Reading the interface between a nanobody and an ASCH domain

The target is an ASCH domain-containing protein from Halobacteria: MSESDPADASANDPADLLPNDRVKQAALSGDVTQLHRGNRYGEEGDTFDIDGVTFELTEVTERKLGDMTDEDAKREGSPSLAAYKERMVEAHGGNFEWDDDADVVRHQFARVE

The starting binder is a nanobody: QVQLQESGGGLVQPGGSLRLSCAASGRIFRNNLRSWFRQAPGKEREFVAVAYSYRGRTFYADSVQGRFTVSRDDAKNTVYLQMNSLKPEDTAVYYCAINLDYLDGGEPDYWGQGTQVTVSA

The predicted pose of the binder on its target:
């Protein structure tokens, strides 16, 4: 039984967790080891491939956006939470409002040896 | 994998109104951002409005605040832009866009083809 919302037409795929090539390359290099997203992309133990390299979701945690820490931001490729917030605002043309109460999902992953 | 199609553009007199629509098809996640941008001749594309899927949050560029309203009909996978009190400086090609996940640090994932809005002086 998928935990998908009735509003979703299909289940999310772990391969969609990493939104672009830059983040995928950062995952391959080990510079990014987790991502917070607004949607759930899988369960602990699910796998996905990047360029033939297999990764596994090691922890998937439902949180509030306000629960993010500097360490979370660093694991996601930003030097601090402040820098992470600044990047989100810039990417949305200055019109992103950080909402501590927003529901998010932290996905942690590791390369499978 | 997502297609966006705008409609509703046209020619209107200053002070008039138009309603733009943007229908989406394809794989769309529950928590996404639907946005409008515009590009006037010789200018860079600029943000106009965004409608978040969660909590009904919306945001507007200062230049359109109070005149434009963005809204969503998620059952139809459609976002609207109601443009009132139109001014000649609102003349532009209007694009809809989607970020498939609202917590996305990048540019929109998909763009529509654009619809022309012309406000004649």

Numbering runs sequentially along each chain, without an antibody scheme. Every structure here, and every gain, loss or tie, is computed rather than measured.

Initially, the binder's CDR1 loop lies along target N12, D16 and G38 to Y41, while CDR2 meets the target loop from N95 to A102. In CDR3, binder D101 forms a salt bridge with target R37 and hydrogen bonds with G38, N39 and Y41. Binder L103 nestles against target H36, R37, M88, F96 and V104. Each variant mutates the best design so far and is compared with it.

1. With L to N at position 33 and D to E at position 101, predicted binding stays about equal: true or false? Result: false; it is far worse, so the starting design stays. Position 33 grazes target H92 either way. E101 keeps several hydrogen bonds but loses the one to target N39's backbone, and cedes the R37 salt bridge to binder D104. Glutamate may be too long here, though neither mutation is tested alone.

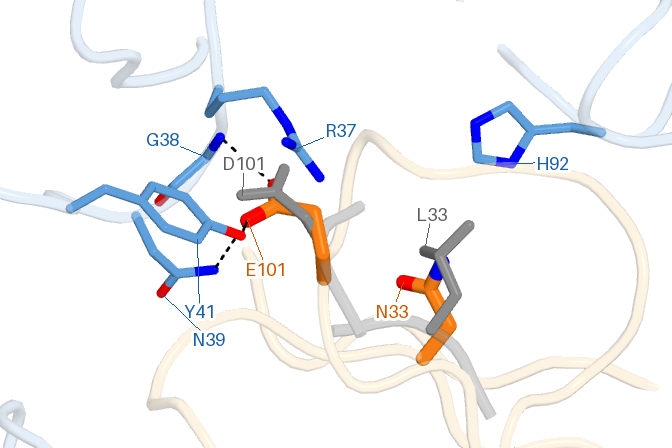
D to E at position 101 and L to N at position 33 near target R37, G38, N39, Y41 and H92, with old side chains gray, new ones orange and target residues blue. The close-ups each come from a single predicted structure, whose polar contacts are dashed; the discussion ignores those that don't recur across predictions.

2. How would N to S at position 31 and D to L at position 101 change modelled engagement? Result: they weaken it greatly and are dropped. No reliable pose emerges. Binder N31 and D101 both hydrogen-bond to target G38 and N39, and leucine's side chain can supply neither hydrogen bonds nor charge, a plausible part of the loss.

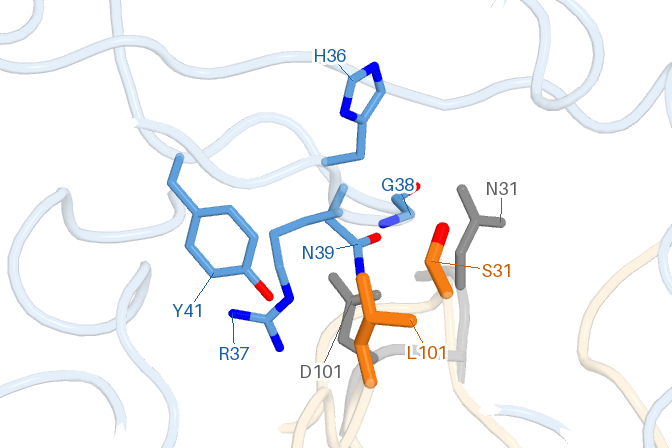
D to L at position 101 and N to S at position 31, overlaid on the earlier pose beside target H36 to N39 and Y41.

3. How would you rate Y to L at position 102? Result: beneficial in prediction, and carried forward. Tyrosine rests on target G38 and hydrogen-bonds to the D103 backbone, whereas leucine only brushes its surroundings. Binder L103 gains a backbone hydrogen bond to target R37, and binder R55 a salt bridge with target D101. The benefit may come from neighbours resettling.

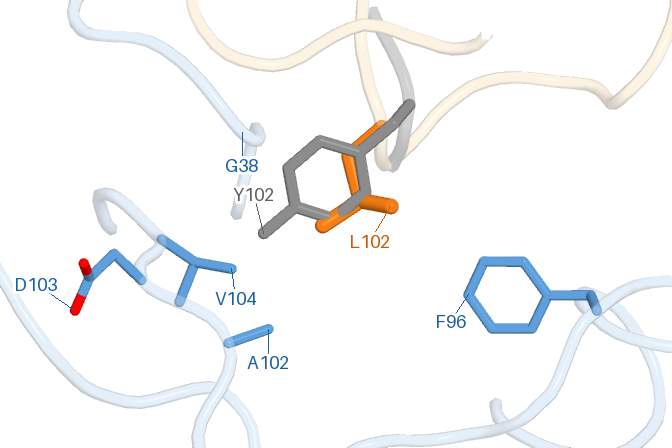
Y to L at position 102, with target G38, F96, A102, D103 and V104.

4. Is a variant with L to S at position 102 and L to K at position 103 expected to keep, gain or lose binding? Result: likely to keep it, so the best design so far stands. S102 adds a backbone hydrogen bond to target H92. K103 gives up target L65 and F96 but still lies against H36, R37, M88 and V104, and hydrogen-bonds to Y84. Lysine's long hydrocarbon stem may partly substitute for leucine.

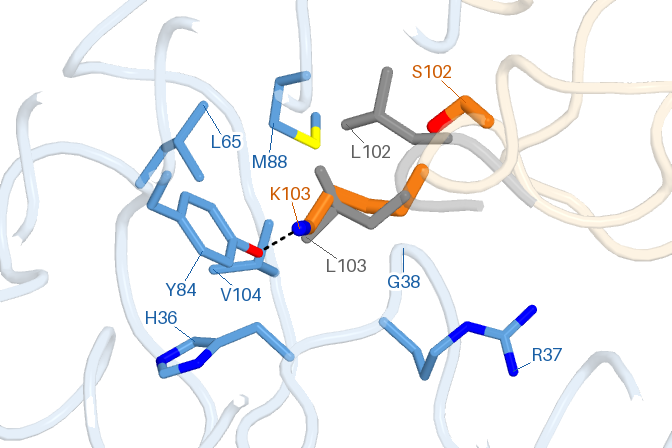
L to K at position 103 and L to S at position 102, with target H36, R37, G38, L65, Y84, M88 and V104.

5. True or false: R to N at position 30 with L to H at position 103 leaves predicted binding about equal? Result: false; the variant is far worse and is discarded. It has no dependable pose. Previously, binder R30's backbone bonds to target N39, and L103 fills a largely hydrophobic pocket. A rigid, polar ring may fit there less well than a flexible chain, but position 30 could also be responsible.

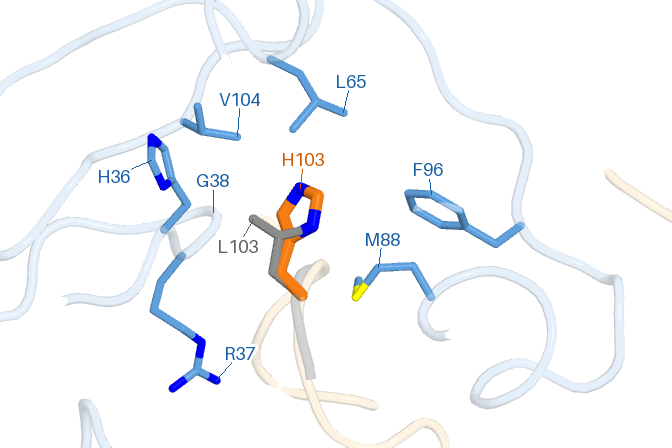
L to H at position 103, with target H36, R37, G38, L65, M88, F96 and V104.

6. What does R to K at position 27 do to modelled engagement? Result: it leaves it about unchanged and is not adopted. Arginine skims target A11 and N12; lysine skims N12, D13 and D16. Both are positive and make little contact, which probably explains the tie.

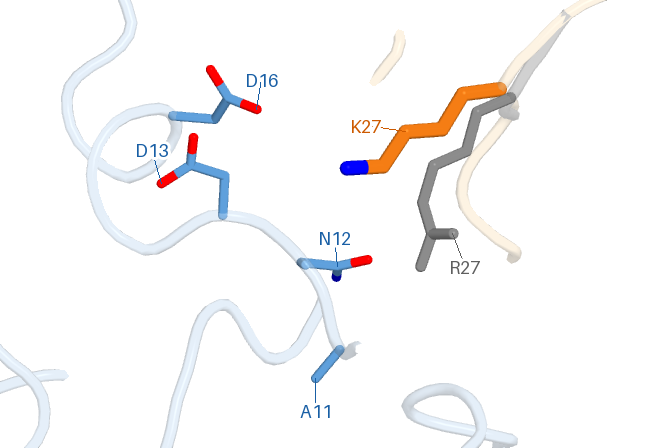
R to K at position 27, with target A11, N12, D13 and D16.

7. How do R to H at position 30 and F to Y at position 59 rate together? Result: very harmful in prediction, and not kept. H30 loses the backbone hydrogen bond to target N39. Binder F59 leans on target E97, whereas Y59 only grazes N95 and E97. Both contacts loosen, but such modest changes hardly explain so large a drop.

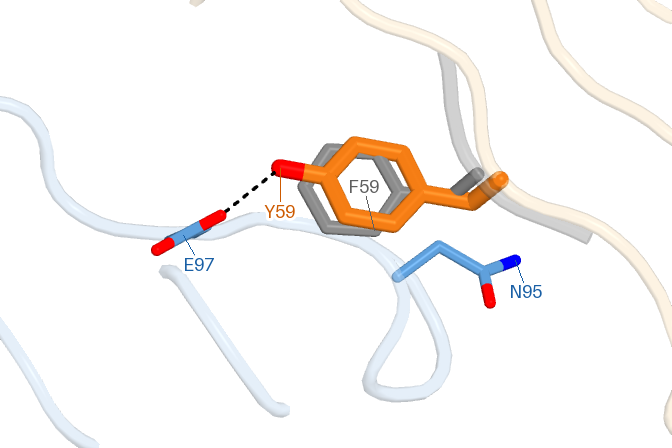
F to Y at position 59, with target N95 and E97.

8. Should we expect F to P at position 29 to keep, gain or lose binding? Result: likely to gain, making this the best design so far. Proline retains contact with target N12 and N39 but no longer reaches Y41, while binder R27 gains a hydrogen bond to target A11's backbone. Proline restricts backbone motion, so it may hold CDR1 in a useful shape.

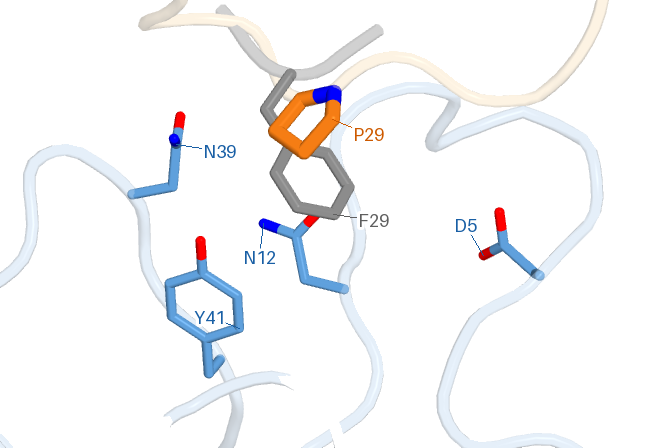
F to P at position 29, with target D5, N12, N39 and Y41.

9. The variant with P to Y at position 29 is predicted to bind about equally: true or false? Result: false; it is far worse, and proline stays. Tyrosine touches target N12 and N39, reaches Y41 and hydrogen-bonds to D16, although binder L102 comes off target G38. The added contacts do not explain the loss; loop shape may matter more.

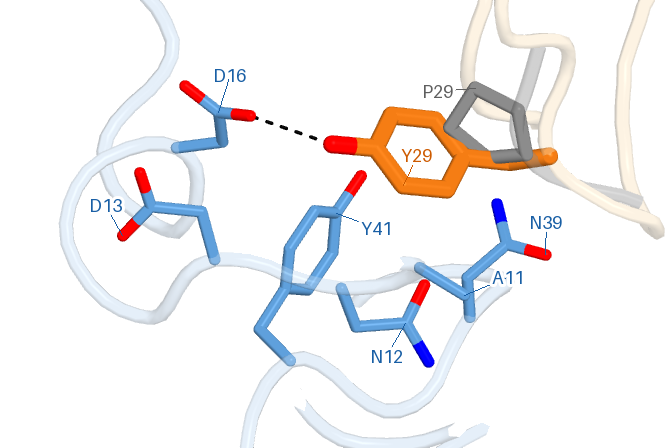
P to Y at position 29, with target A11, N12, D13, D16, N39 and Y41.

10. How would P to F at position 29 and L to K at position 102 alter predicted engagement? Result: they weaken it sharply and are set aside. F29 regains target Y41, and K102 adds hydrogen bonds to target H92 and D103. However, binder R27, R30 and N31 each lose contact, consistent with CDR1 settling less well without proline. Lysine may contribute too.

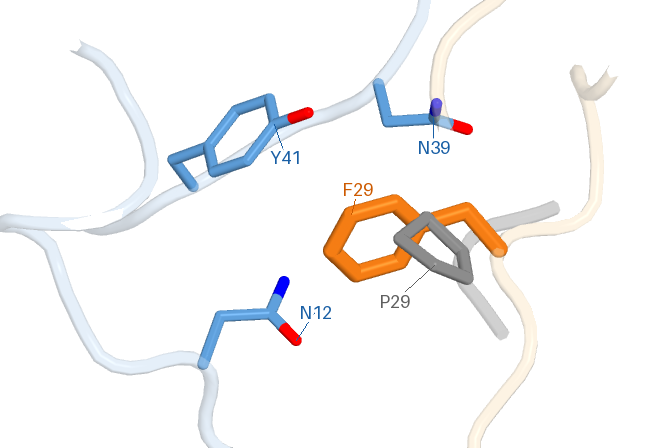
P to F at position 29, with target N12, N39 and Y41.

11. What rating would you give P to Y at position 29 with G to P at position 105? Result: very harmful in prediction, so neither is kept. Y29 again bonds to target D16, while binder R27 loses hydrogen bonds to the target backbone. P105 rests on target P19, where glycine makes only faint contacts nearby. Tyrosine alone already causes a large drop, leaving the effect of P105 unclear.

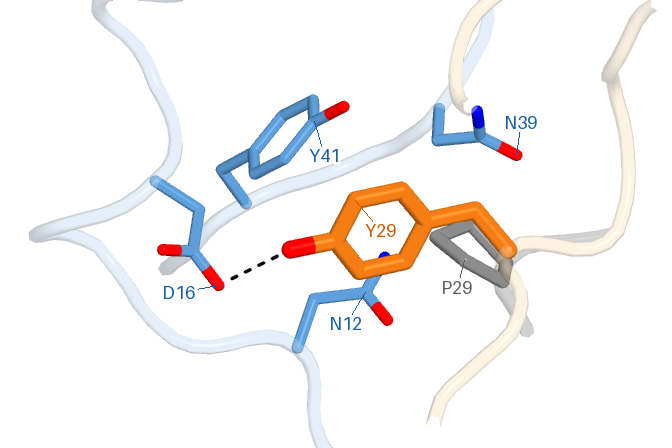
P to Y at position 29, with target N12, D16, N39 and Y41.

12. Is R to W at position 55 expected to keep, gain or lose binding? Result: likely to lose a great deal, so arginine stays. It only skims target D99 and D101, but its charge complements them. Tryptophan lies against target F96 and A102, while binder Y54 loses its hold on target D99, D101 and A102. Lost charge and a displaced neighbour probably outweigh the new packing.

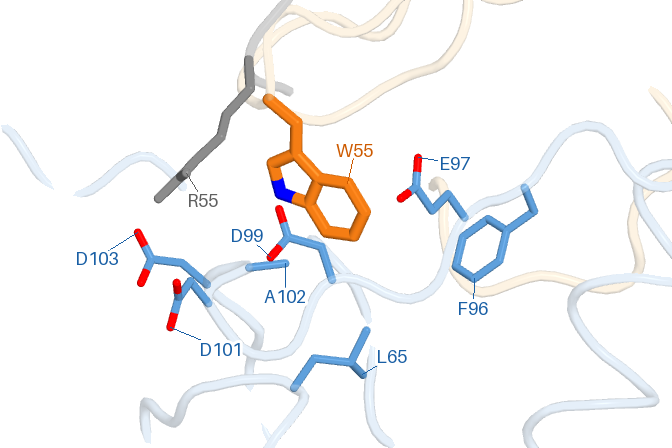
R to W at position 55, with target L65, F96, E97, D99 and D101 to D103.

13. True or false: L to Y at position 33 with L to Y at position 102 gives about equal predicted binding? Result: false; it is better, and both are carried forward. Y33 packs against target H92, which leucine only grazes, and binder Y52 joins it. Y102 trades target G38 for F96, A102 and a backbone hydrogen bond to H92. Since leucine wins at 102 earlier, tyrosine's value may depend on its neighbours, though neither mutation is isolated here.

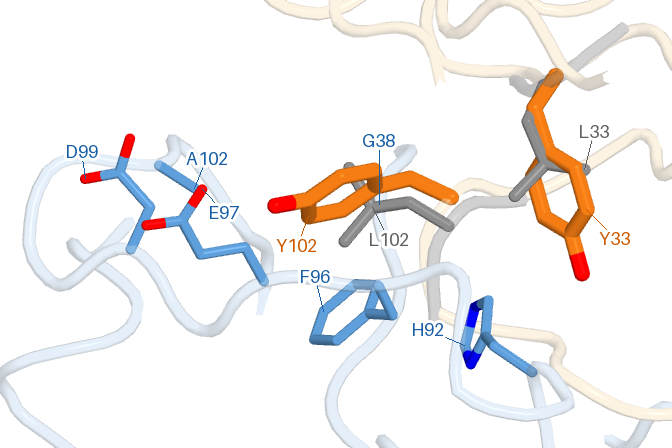
L to Y at positions 102 and 33, with target G38, H92, F96, E97, D99 and A102.

14. How would F to G at position 59 affect modelled engagement? Result: it weakens it, and phenylalanine stays. The ring covers target N95 and F96, whereas glycine scarcely reaches N95. Binder Y52 also loses its contacts with both, and new contacts from binder V50, Y52 and R57 apparently fail to compensate.

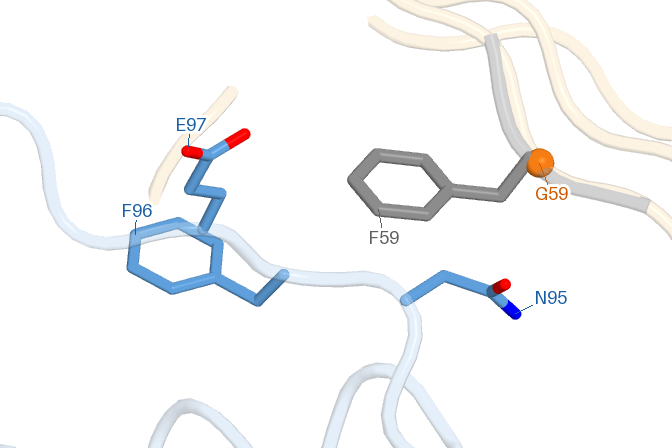
F to G at position 59, with target N95, F96 and E97.

15. How does Y to K at position 102 rate? Result: very harmful in prediction, and dropped. Lysine rests on target G38, giving up F96, A102 and the backbone bond to H92. Binder F59 also leaves target F96, and L103 leaves M88. A flexible, charged chain seems a poor replacement for the ring in this aromatic cluster.

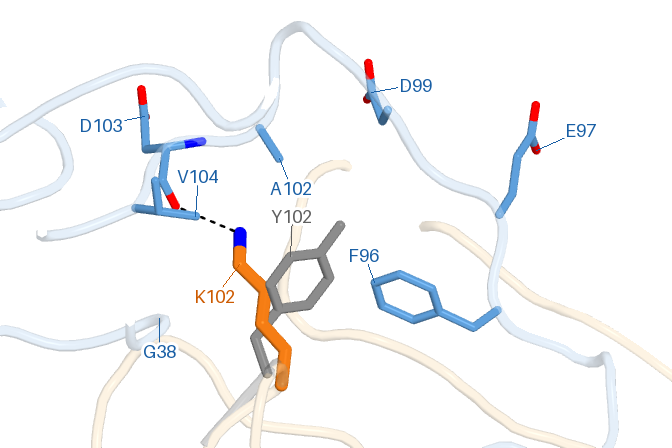
Y to K at position 102, with target G38, F96, E97, D99 and A102 to V104.

16. Would you expect R to H at position 30 with Y to T at position 52 to keep, gain or lose binding? Result: likely to lose much of it, so neither is adopted. H30 gains a backbone hydrogen bond to target N39. Binder Y52 lies against target H92 and F96 and bonds to N95's backbone, whereas threonine makes no lasting contact. Losing the ring is a plausible cause, but H30 appears in another much weaker variant too.

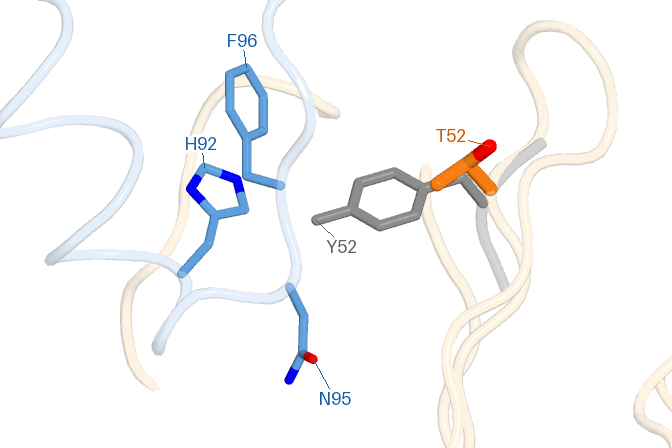
Y to T at position 52, with target H92, N95 and F96.

The best design overall is variant 13: QVQLQESGGGLVQPGGSLRLSCAASGRIPRNNYRSWFRQAPGKEREFVAVAYSYRGRTFYADSVQGRFTVSRDDAKNTVYLQMNSLKPEDTAVYYCAINLDYLDGGEPDYWGQGTQVTVSA

It differs from the start by F to P at position 29 and L to Y at position 33, position 102 having returned to tyrosine. It is predicted to bind far better, with a confidently modelled interface.

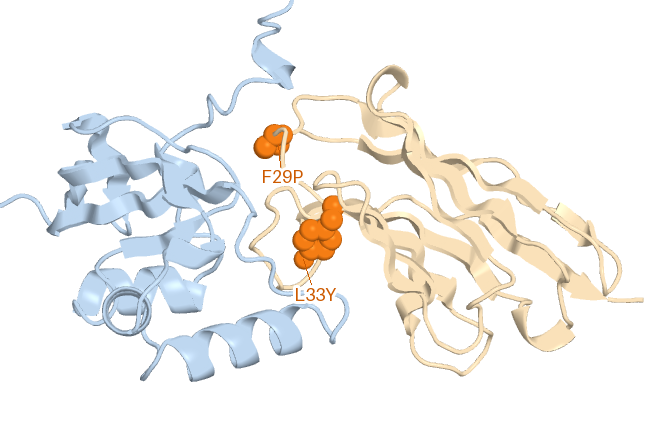
The whole final complex, with the target pale blue, the binder pale orange and side chains that differ from the start as orange spheres.

What does this target want? Against its stretch from R37 to Y41, the predictions favor a short acid at binder position 101, alongside the hydrogen bonds of binder N31 and a proline at 29. The pocket lined by target L65, M88, F96 and V104 suits leucine at binder 103, although lysine is tolerated in one pairing. Around target H92, N95 and F96, they favor aromatic rings at binder 33, 52, 59 and 102, the last depending on context. Binder R55 and R57 complement the acidic loop carrying target E97 and D99.

The predictions argue against aromatics at binder 29, tryptophan at 55, glycine at 59 and lysine at 102. Paired mutations also suggest caution about replacing binder R30, Y52 or D101, or putting histidine at 103. Throughout, they favor preserving the fit of neighbouring residues over simply adding contacts.